Reading a nanobody's interface with the bleomycin resistance protein

Our target is the bleomycin resistance protein: MTLRVVPELYCFDMSISKSYFINVLGFSIKYERPAEDFAYLTLEGVDVMLEGIQGNSRKWISESLDFPLGRGVNFQWDVTDIESLYRNVRSKSADSIYLSMEAKGYQCGNAIITQKQFIVQTPDGYLFRFCQDVK

Our starting design is a nanobody: EVQLVESGGGLVQPGGSLRLSCAASGYTISEAINGWYRQAPGKGREFVAAITRTSYEAYADSVKGRFTISRDNSKNTVYLQMNSLRAEDTAVYYCAAIVFGDDVRRYWGQGTQVTVSS

Predicted complex (target, then binder):
Amino acid sequence: MTLRVVPELYCFDMSISKSYFINVLGFSIKYERPAEDFAYLTLEGVDVMLEGIQGNSRKWISESLDFPLGRGVNFQWDVTDIESLYRNVRSKSADSIYLSMEAKGYQCGNAIITQKQFIVQTPDGYLFRFCQDVK
Amino acid sequence: EVQLVESGGGLVQPGGSLRLSCAASGYTISEAINGWYRQAPGKGREFVAAITRTSYEAYADSVKGRFTISRDNSKNTVYLQMNSLRAEDTAVYYCAAIVFGDDVRRYWGQGTQVTVSS
């Protein structure tokens, strides 16, 4: 259990993106380096890094960045209380909801697994799909 | 050409209110990230509030519950309603925008002074 993938997501404004991840999505700060315009966040054991585009750090960017970021990538987050999260998103940032709450069944081998899900688009354009299994 | 022009600053007593305006030109505010920063004497510029393309409003902890950012897309203008003002809110307030397109960058206004003094 030592291998992990920690995505590093560029953001247009660290204060806005950090606020959205923490106050709307429930992430916590593990640590940050403000001089580098960098924050390391965690939610339920899943980590992400945020890095401001305007910061002075070395950038791993092959093309100029424009909204939306995250083209061609989607993130799925398995959460333990999707209803509470959805209520908080609706209360604080309803317009960021890209796909409203729904229940979806899909075949997994010989079983049908049903999940509740919804999708947000973050201030930088990333699509995050939150999921919780239901019976 | 992007220009941001702040207005509405002034002298106010503690507990009072002010509304700042930022008239934007050269871009459409509903397609940008618009915000407010402030700089007190001898301190660095600090984040106050911002509103995103999806109308998400972010606030610094020190102003939550007292300040409200808003926009009027028909006037291409961003507002900051400041209530329950304190001496610690004394600063030059700057309108800021991140404008998307060919060359994504942040733009700043010239600033407006807010002084909270008894």

Every structure and binding outcome here is a computed prediction, with no affinity experiment behind it. Numbering runs sequentially along each chain, without an antibody scheme.

How does the nanobody sit? Its framework F47 and CDR2 residues A50 and A58 gather around I16, on a target helix. Y56 lies along that helix, while T52, R53 and T54 reach the target's P123, F67 and D95, respectively. In CDR3, I98, F100 and V104 surround the target's F12, and the G101 backbone hydrogen-bonds to target D66. The target's D13 takes a hydrogen bond from Y37 and a salt bridge from R106. Each round mutates the template, the best design so far, and is judged against it.

We begin with A50L and Y56Q. A50 touches target I16, while Y56 hydrogen-bonds to the target's S19 and Y20 and also rests against V24 and S93. Can you tell me whether this makes a weaker binder? Yes, far weaker by prediction. No reliable placement emerges. Leucine may crowd a small space, or glutamine may miss the ring's broad contact; the pair cannot tell us which.

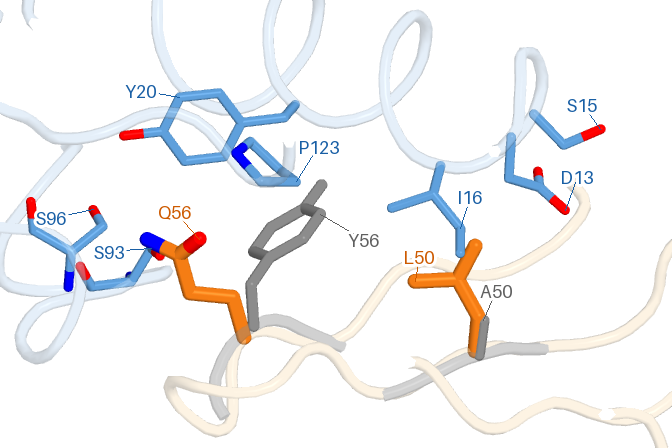
A50L and Y56Q on the earlier pose near target I16, Y20 and S93, with old side chains gray, new ones orange and target residues blue. These views use one predicted model apiece and draw its polar contacts as dashes; the description keeps to bonds found in a majority of the models.

Next is I98F, at a residue touching target F12. Is this variant worse at binding than the template? Yes, it is predicted to be much worse. The model cannot settle on a complex. Perhaps this CDR3, as it stands, cannot accommodate the larger ring.

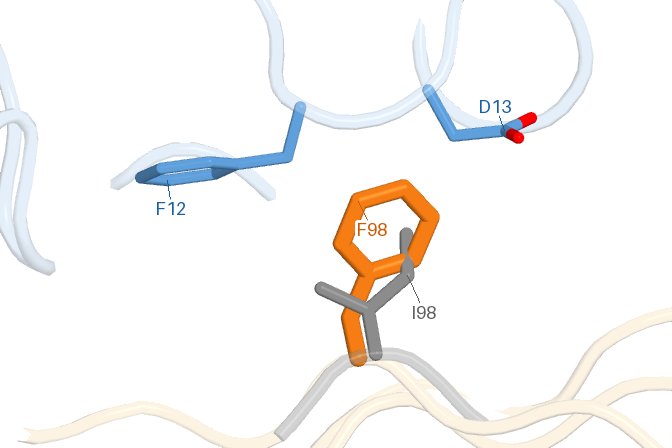
I98F beside target F12 and D13.

Now pair I98F with D103G. I98 touches target F12, and D103 has no lasting contact. In the model, does this tighten or loosen the complex? It tightens it greatly, and both mutations enter the template. F98 meets the target's F12 and D13. The backbones of D102 and G103 now hydrogen-bond to target D66, while V104 leaves D66 for target L65, touching it and pairing backbone to backbone. Only D103G separates this from the previous round, so glycine makes the difference when F98 is present. It probably frees the loop to turn, and may also relieve repulsion from the acidic D66.

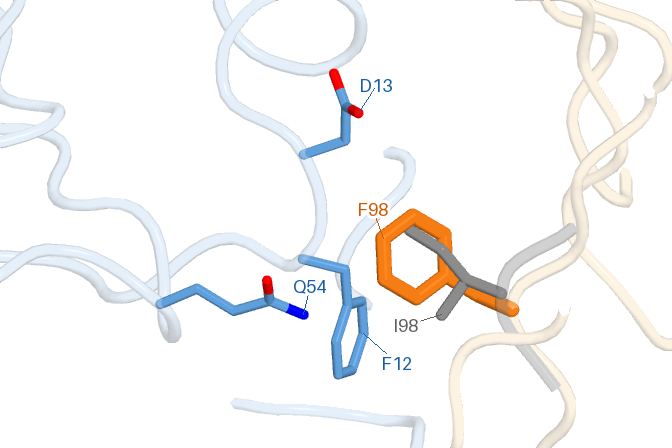
I98F beside target F12, D13 and Q54.

Consider Y56H with F98M. Y56 hydrogen-bonds to target S19 and leans on Y20 and V24; F98 touches the target's F12 and D13. Would binding suffer? Yes, badly, the prediction says. The pose shifts. H56 keeps a hydrogen bond to S19 and contact with Y20 but loses V24, M98 touches only F12, and V104 no longer nestles against target L65. Both aromatic contacts shrink, so either could be responsible.

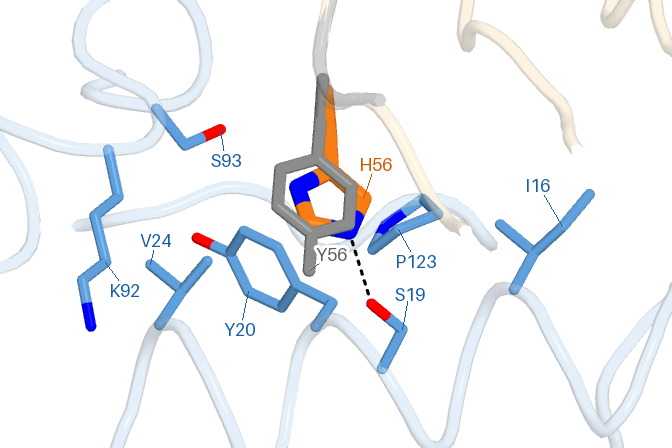
Y56H among target S19, Y20, V24 and S93.

Take Y56H alone, replacing the tyrosine that spans target S19, Y20 and V24. What outcome do you expect? Binding is likely much impaired. The binder finds no dependable position, so this mutation is damaging by itself. Histidine is aromatic, but probably too short and polar to cover the same surface.

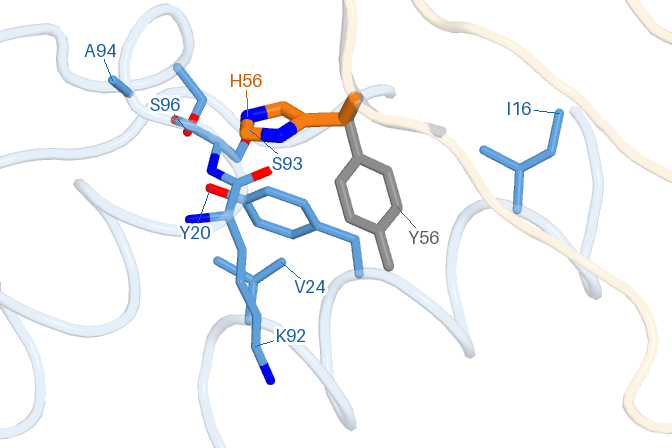
Y56H on the earlier pose near target Y20, V24 and S93.

Try Y56K and G101W, changing that same tyrosine and the glycine whose backbone bonds to target D66. Tighter or looser? Far looser, as computed. No convincing complex forms. Lysine lacks the flat ring and tryptophan may obstruct the turn, though their effects are not separable here.

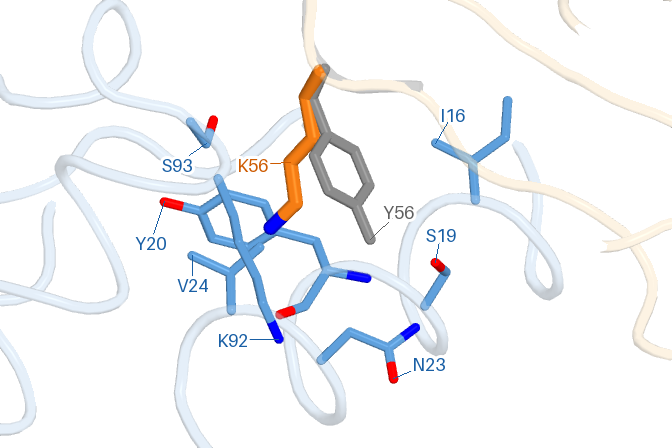
Y56K on the earlier pose near target S19, Y20 and V24.

F100 lies against the target's F12 and F67, and G101 bonds to its D66. Might F100Y with G101H make a weaker binder? Yes, the prediction is far weaker. The placement becomes uncertain. A hydroxyl could be unwelcome among those rings, or a side chain at 101 could strain the loop.

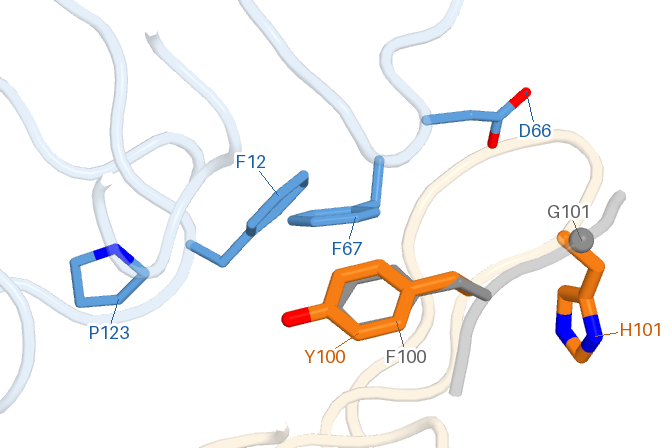
F100Y and G101H near target F12, D66 and F67.

Now come A58P and V104I. A58 touches target I16; V104 touches the target's F12 and L65 and pairs with the L65 backbone. Is this variant worse than the template? Yes, much worse in the model. It yields no trustworthy pose. Proline may distort the strand leaving CDR2, and isoleucine adds bulk, but neither is tested alone here.

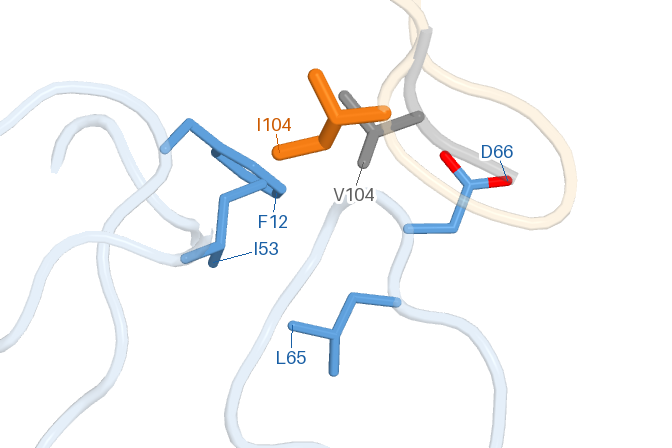
V104I on the earlier pose near target F12, I53, L65 and D66.

I29, in CDR1, makes no steady contact, while F98 touches the target's F12 and D13. Do I29V and F98I tighten or loosen the modelled complex? Neither; it fares about the same, and the template stays. V29 remains off the interface and I98 keeps F12, although the D102 bond to target D66 and the V104 side-chain contact with target L65 disappear. With G103 present, the ring at 98 seems dispensable, unless I29V is compensating.

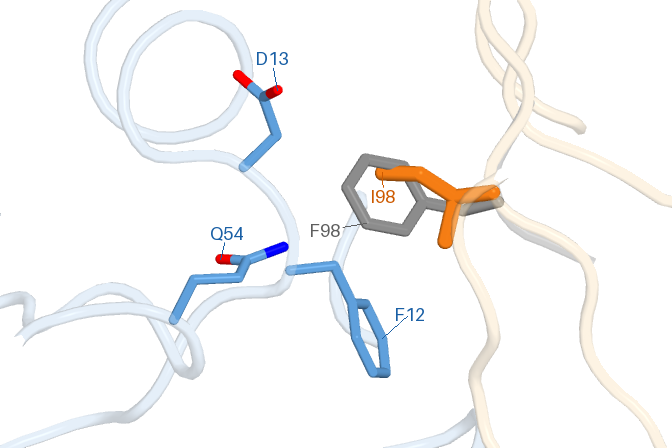
F98I beside target F12, D13 and Q54.

F100Q and R106Y replace the ring against target F12 and F67 and the salt bridge to target D13. Would binding suffer? No, it is predicted to hold steady, and we keep the template. The pose, however, is different. Q100 hydrogen-bonds to the target's S15 and I16 backbone, while Y106 meets the target's D95, S96 and P123 and bonds to its Q121 backbone. This says little about whether the original pose tolerates either mutation.

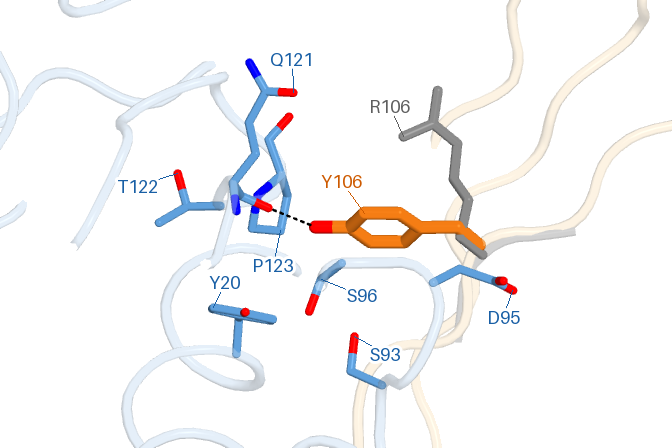
R106Y, with the old binder laid onto the new pose, near target D95, S96, Q121 and P123.

Take V104I alone, at the valine touching target F12 and L65. What is the expected outcome? Binding is likely impaired. I104 keeps those contacts and the backbone pairing, and even adds target D66. The contacts do not explain the loss, though the extra carbon may crowd the loop.

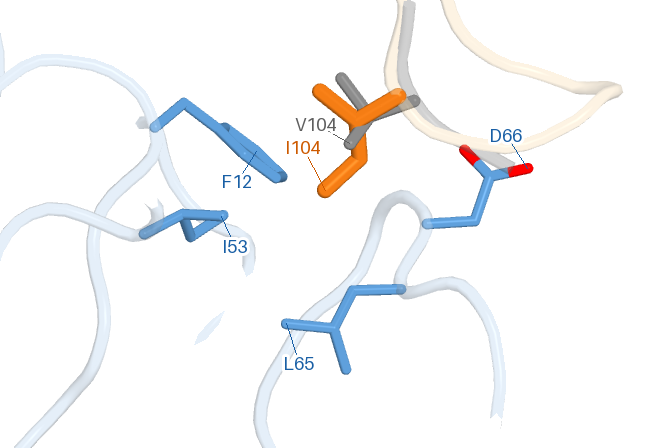
V104I among target F12, I53, L65 and D66.

E57L changes a CDR2 residue with no steady target contact. Tighter or looser? Tighter, by prediction, and L57 joins the template. Leucine makes no steady contact either, so the interface offers no direct explanation. It might steady the strand beside Y56, or help by removing a negative charge.

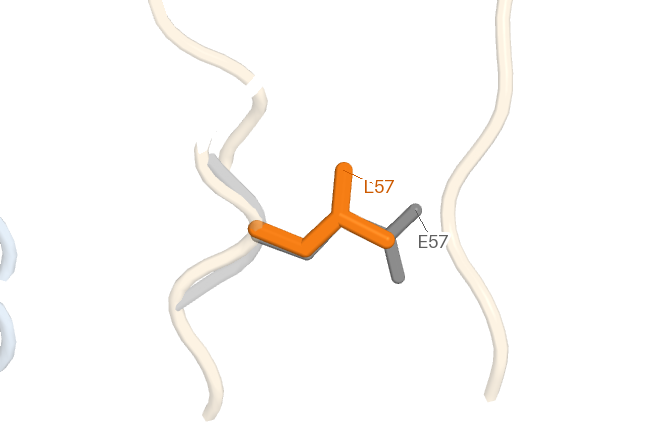
E57L, with no target residue close enough to be drawn.

Now G101H comes alone, at the glycine bonded to target D66. Would you call this a weaker binder? Yes, it is computed to be far weaker. H101 keeps the backbone bond, and both it and V104 now press against D66. But D102 and G103 lose their bonds to D66, and V104 loses its backbone pairing with target L65. The side chain apparently reshapes the turn at the expense of its neighbours.

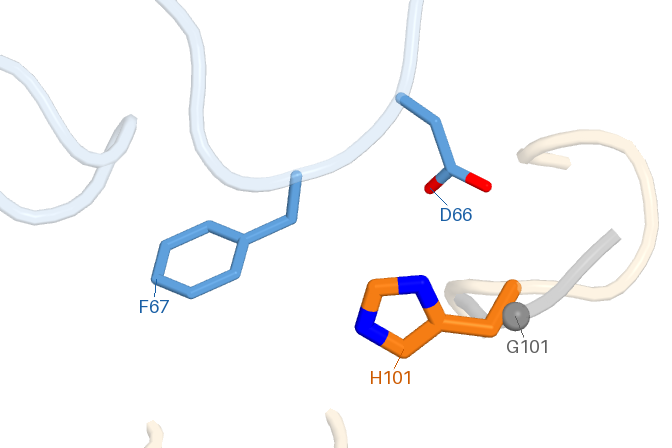
G101H beside target D66 and F67.

Y56 covers the target's S19, Y20, V24 and S93, and F100 its F12 and F67. Is the Y56M and F100K variant worse than the template? Yes, far worse by prediction. No binding mode stands out. Methionine lacks tyrosine's hydroxyl and lysine brings charge to a nonpolar patch; either could be costly.

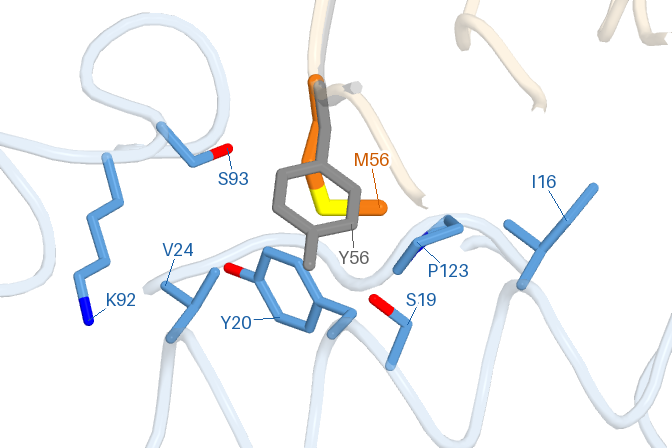
Y56M on the earlier pose near target S19, Y20, V24 and S93.

R53 rests on target F67, and F98 on the target's F12 and D13. Do R53F and F98V tighten or loosen the modelled complex? They loosen it greatly. The docking is left unresolved. Valine may fall short of F12, or a rigid ring may fit poorly where arginine could bend.

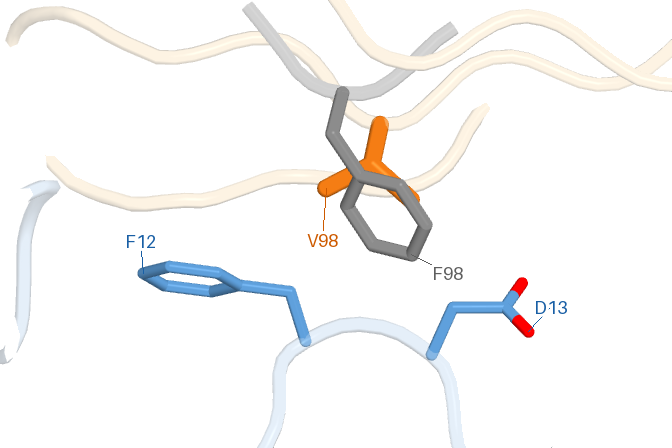
F98V beside target F12 and D13.

A58 now only grazes the target's I16 and S19, while F100 lies against its F12 and F67. With A58N and F100T, would binding suffer? Yes, severely, according to the model. The nanobody takes another pose, with N58 against the target's F12, D66 and F67, bonding to the F67 backbone, and T100 on target I16. These contacts seem a poor trade for the old ones, though we cannot say which mutation drives the move.

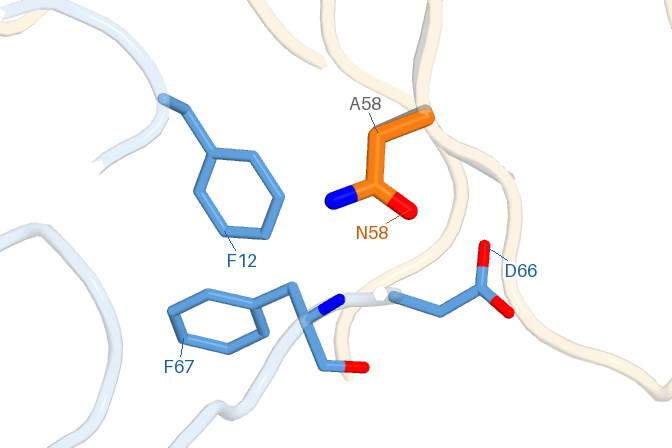
A58N, with the old binder laid onto the new pose, near target F12, D66 and F67.

R106K alters the residue that forms a salt bridge with target D13. What should we expect? Binding is likely comparable, so the template stands. K106 only brushes the target's D13 and Q54. The salt bridge appears unnecessary, at least while a positive charge remains nearby.

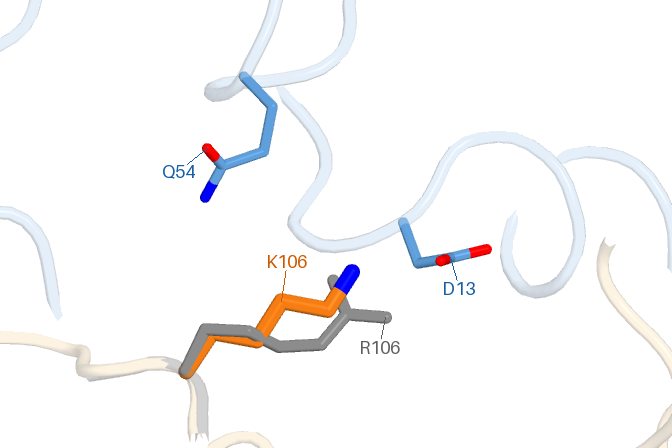
R106K near target D13 and Q54.

Y56K and D102R change the tyrosine on the target's S19 helix and an aspartate whose backbone bonds to target D66. Tighter or looser? Much looser, in the prediction. No credible pose appears. Arginine might seem suited to D66, but losing the tyrosine could mask any benefit.

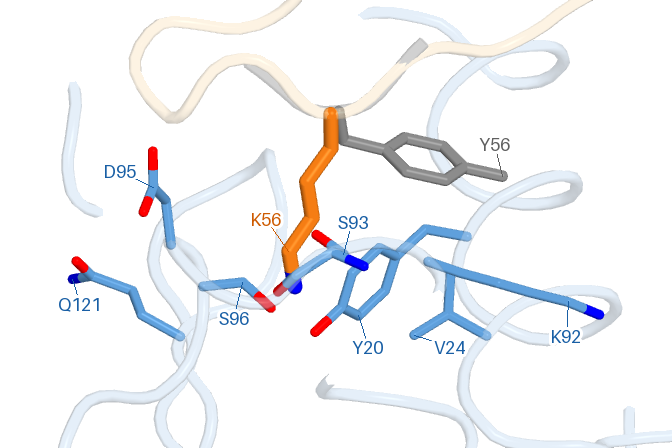
Y56K on the earlier pose near target Y20, V24, S93 and D95.

The best design overall carries E57L, I98F and D103G. It is predicted to bind far better than the start, and its interface is modelled with confidence.

Its sequence is: EVQLVESGGGLVQPGGSLRLSCAASGYTISEAINGWYRQAPGKGREFVAAITRTSYLAYADSVKGRFTISRDNSKNTVYLQMNSLRAEDTAVYYCAAFVFGDGVRRYWGQGTQVTVSS

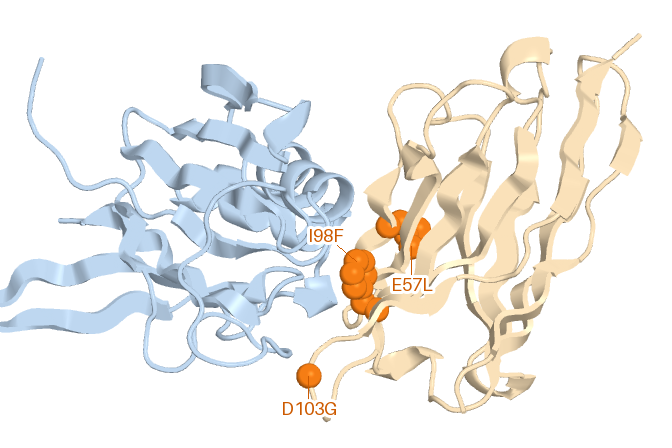
The whole final complex, with the target pale blue, the binder pale orange and side chains that differ from the start as orange spheres.

So what does this target want? The predictions favor tyrosine at binder position 56, hydrogen-bonding to target S19 and covering Y20, V24 and S93. Every variant replacing it fares much worse, though only histidine is tested alone. They also favor a CDR3 turn that offers its backbone to the target's D66 and L65, with glycine at 101 and 103 and valine rather than isoleucine at 104.

Around target F12, the favored side chains are nonpolar: phenylalanine at 100, and at 98 either phenylalanine, provided G103 accompanies it, or apparently isoleucine. Arginine and lysine serve about equally at 106, and leucine beats glutamate at 57 without steadily touching the target. The small A50 and A58 near target I16 are prudent to keep, though neither is mutated alone. Above all, the predictions advise against replacing Y56 or crowding the CDR3 turn, even when the added bulk makes a new contact.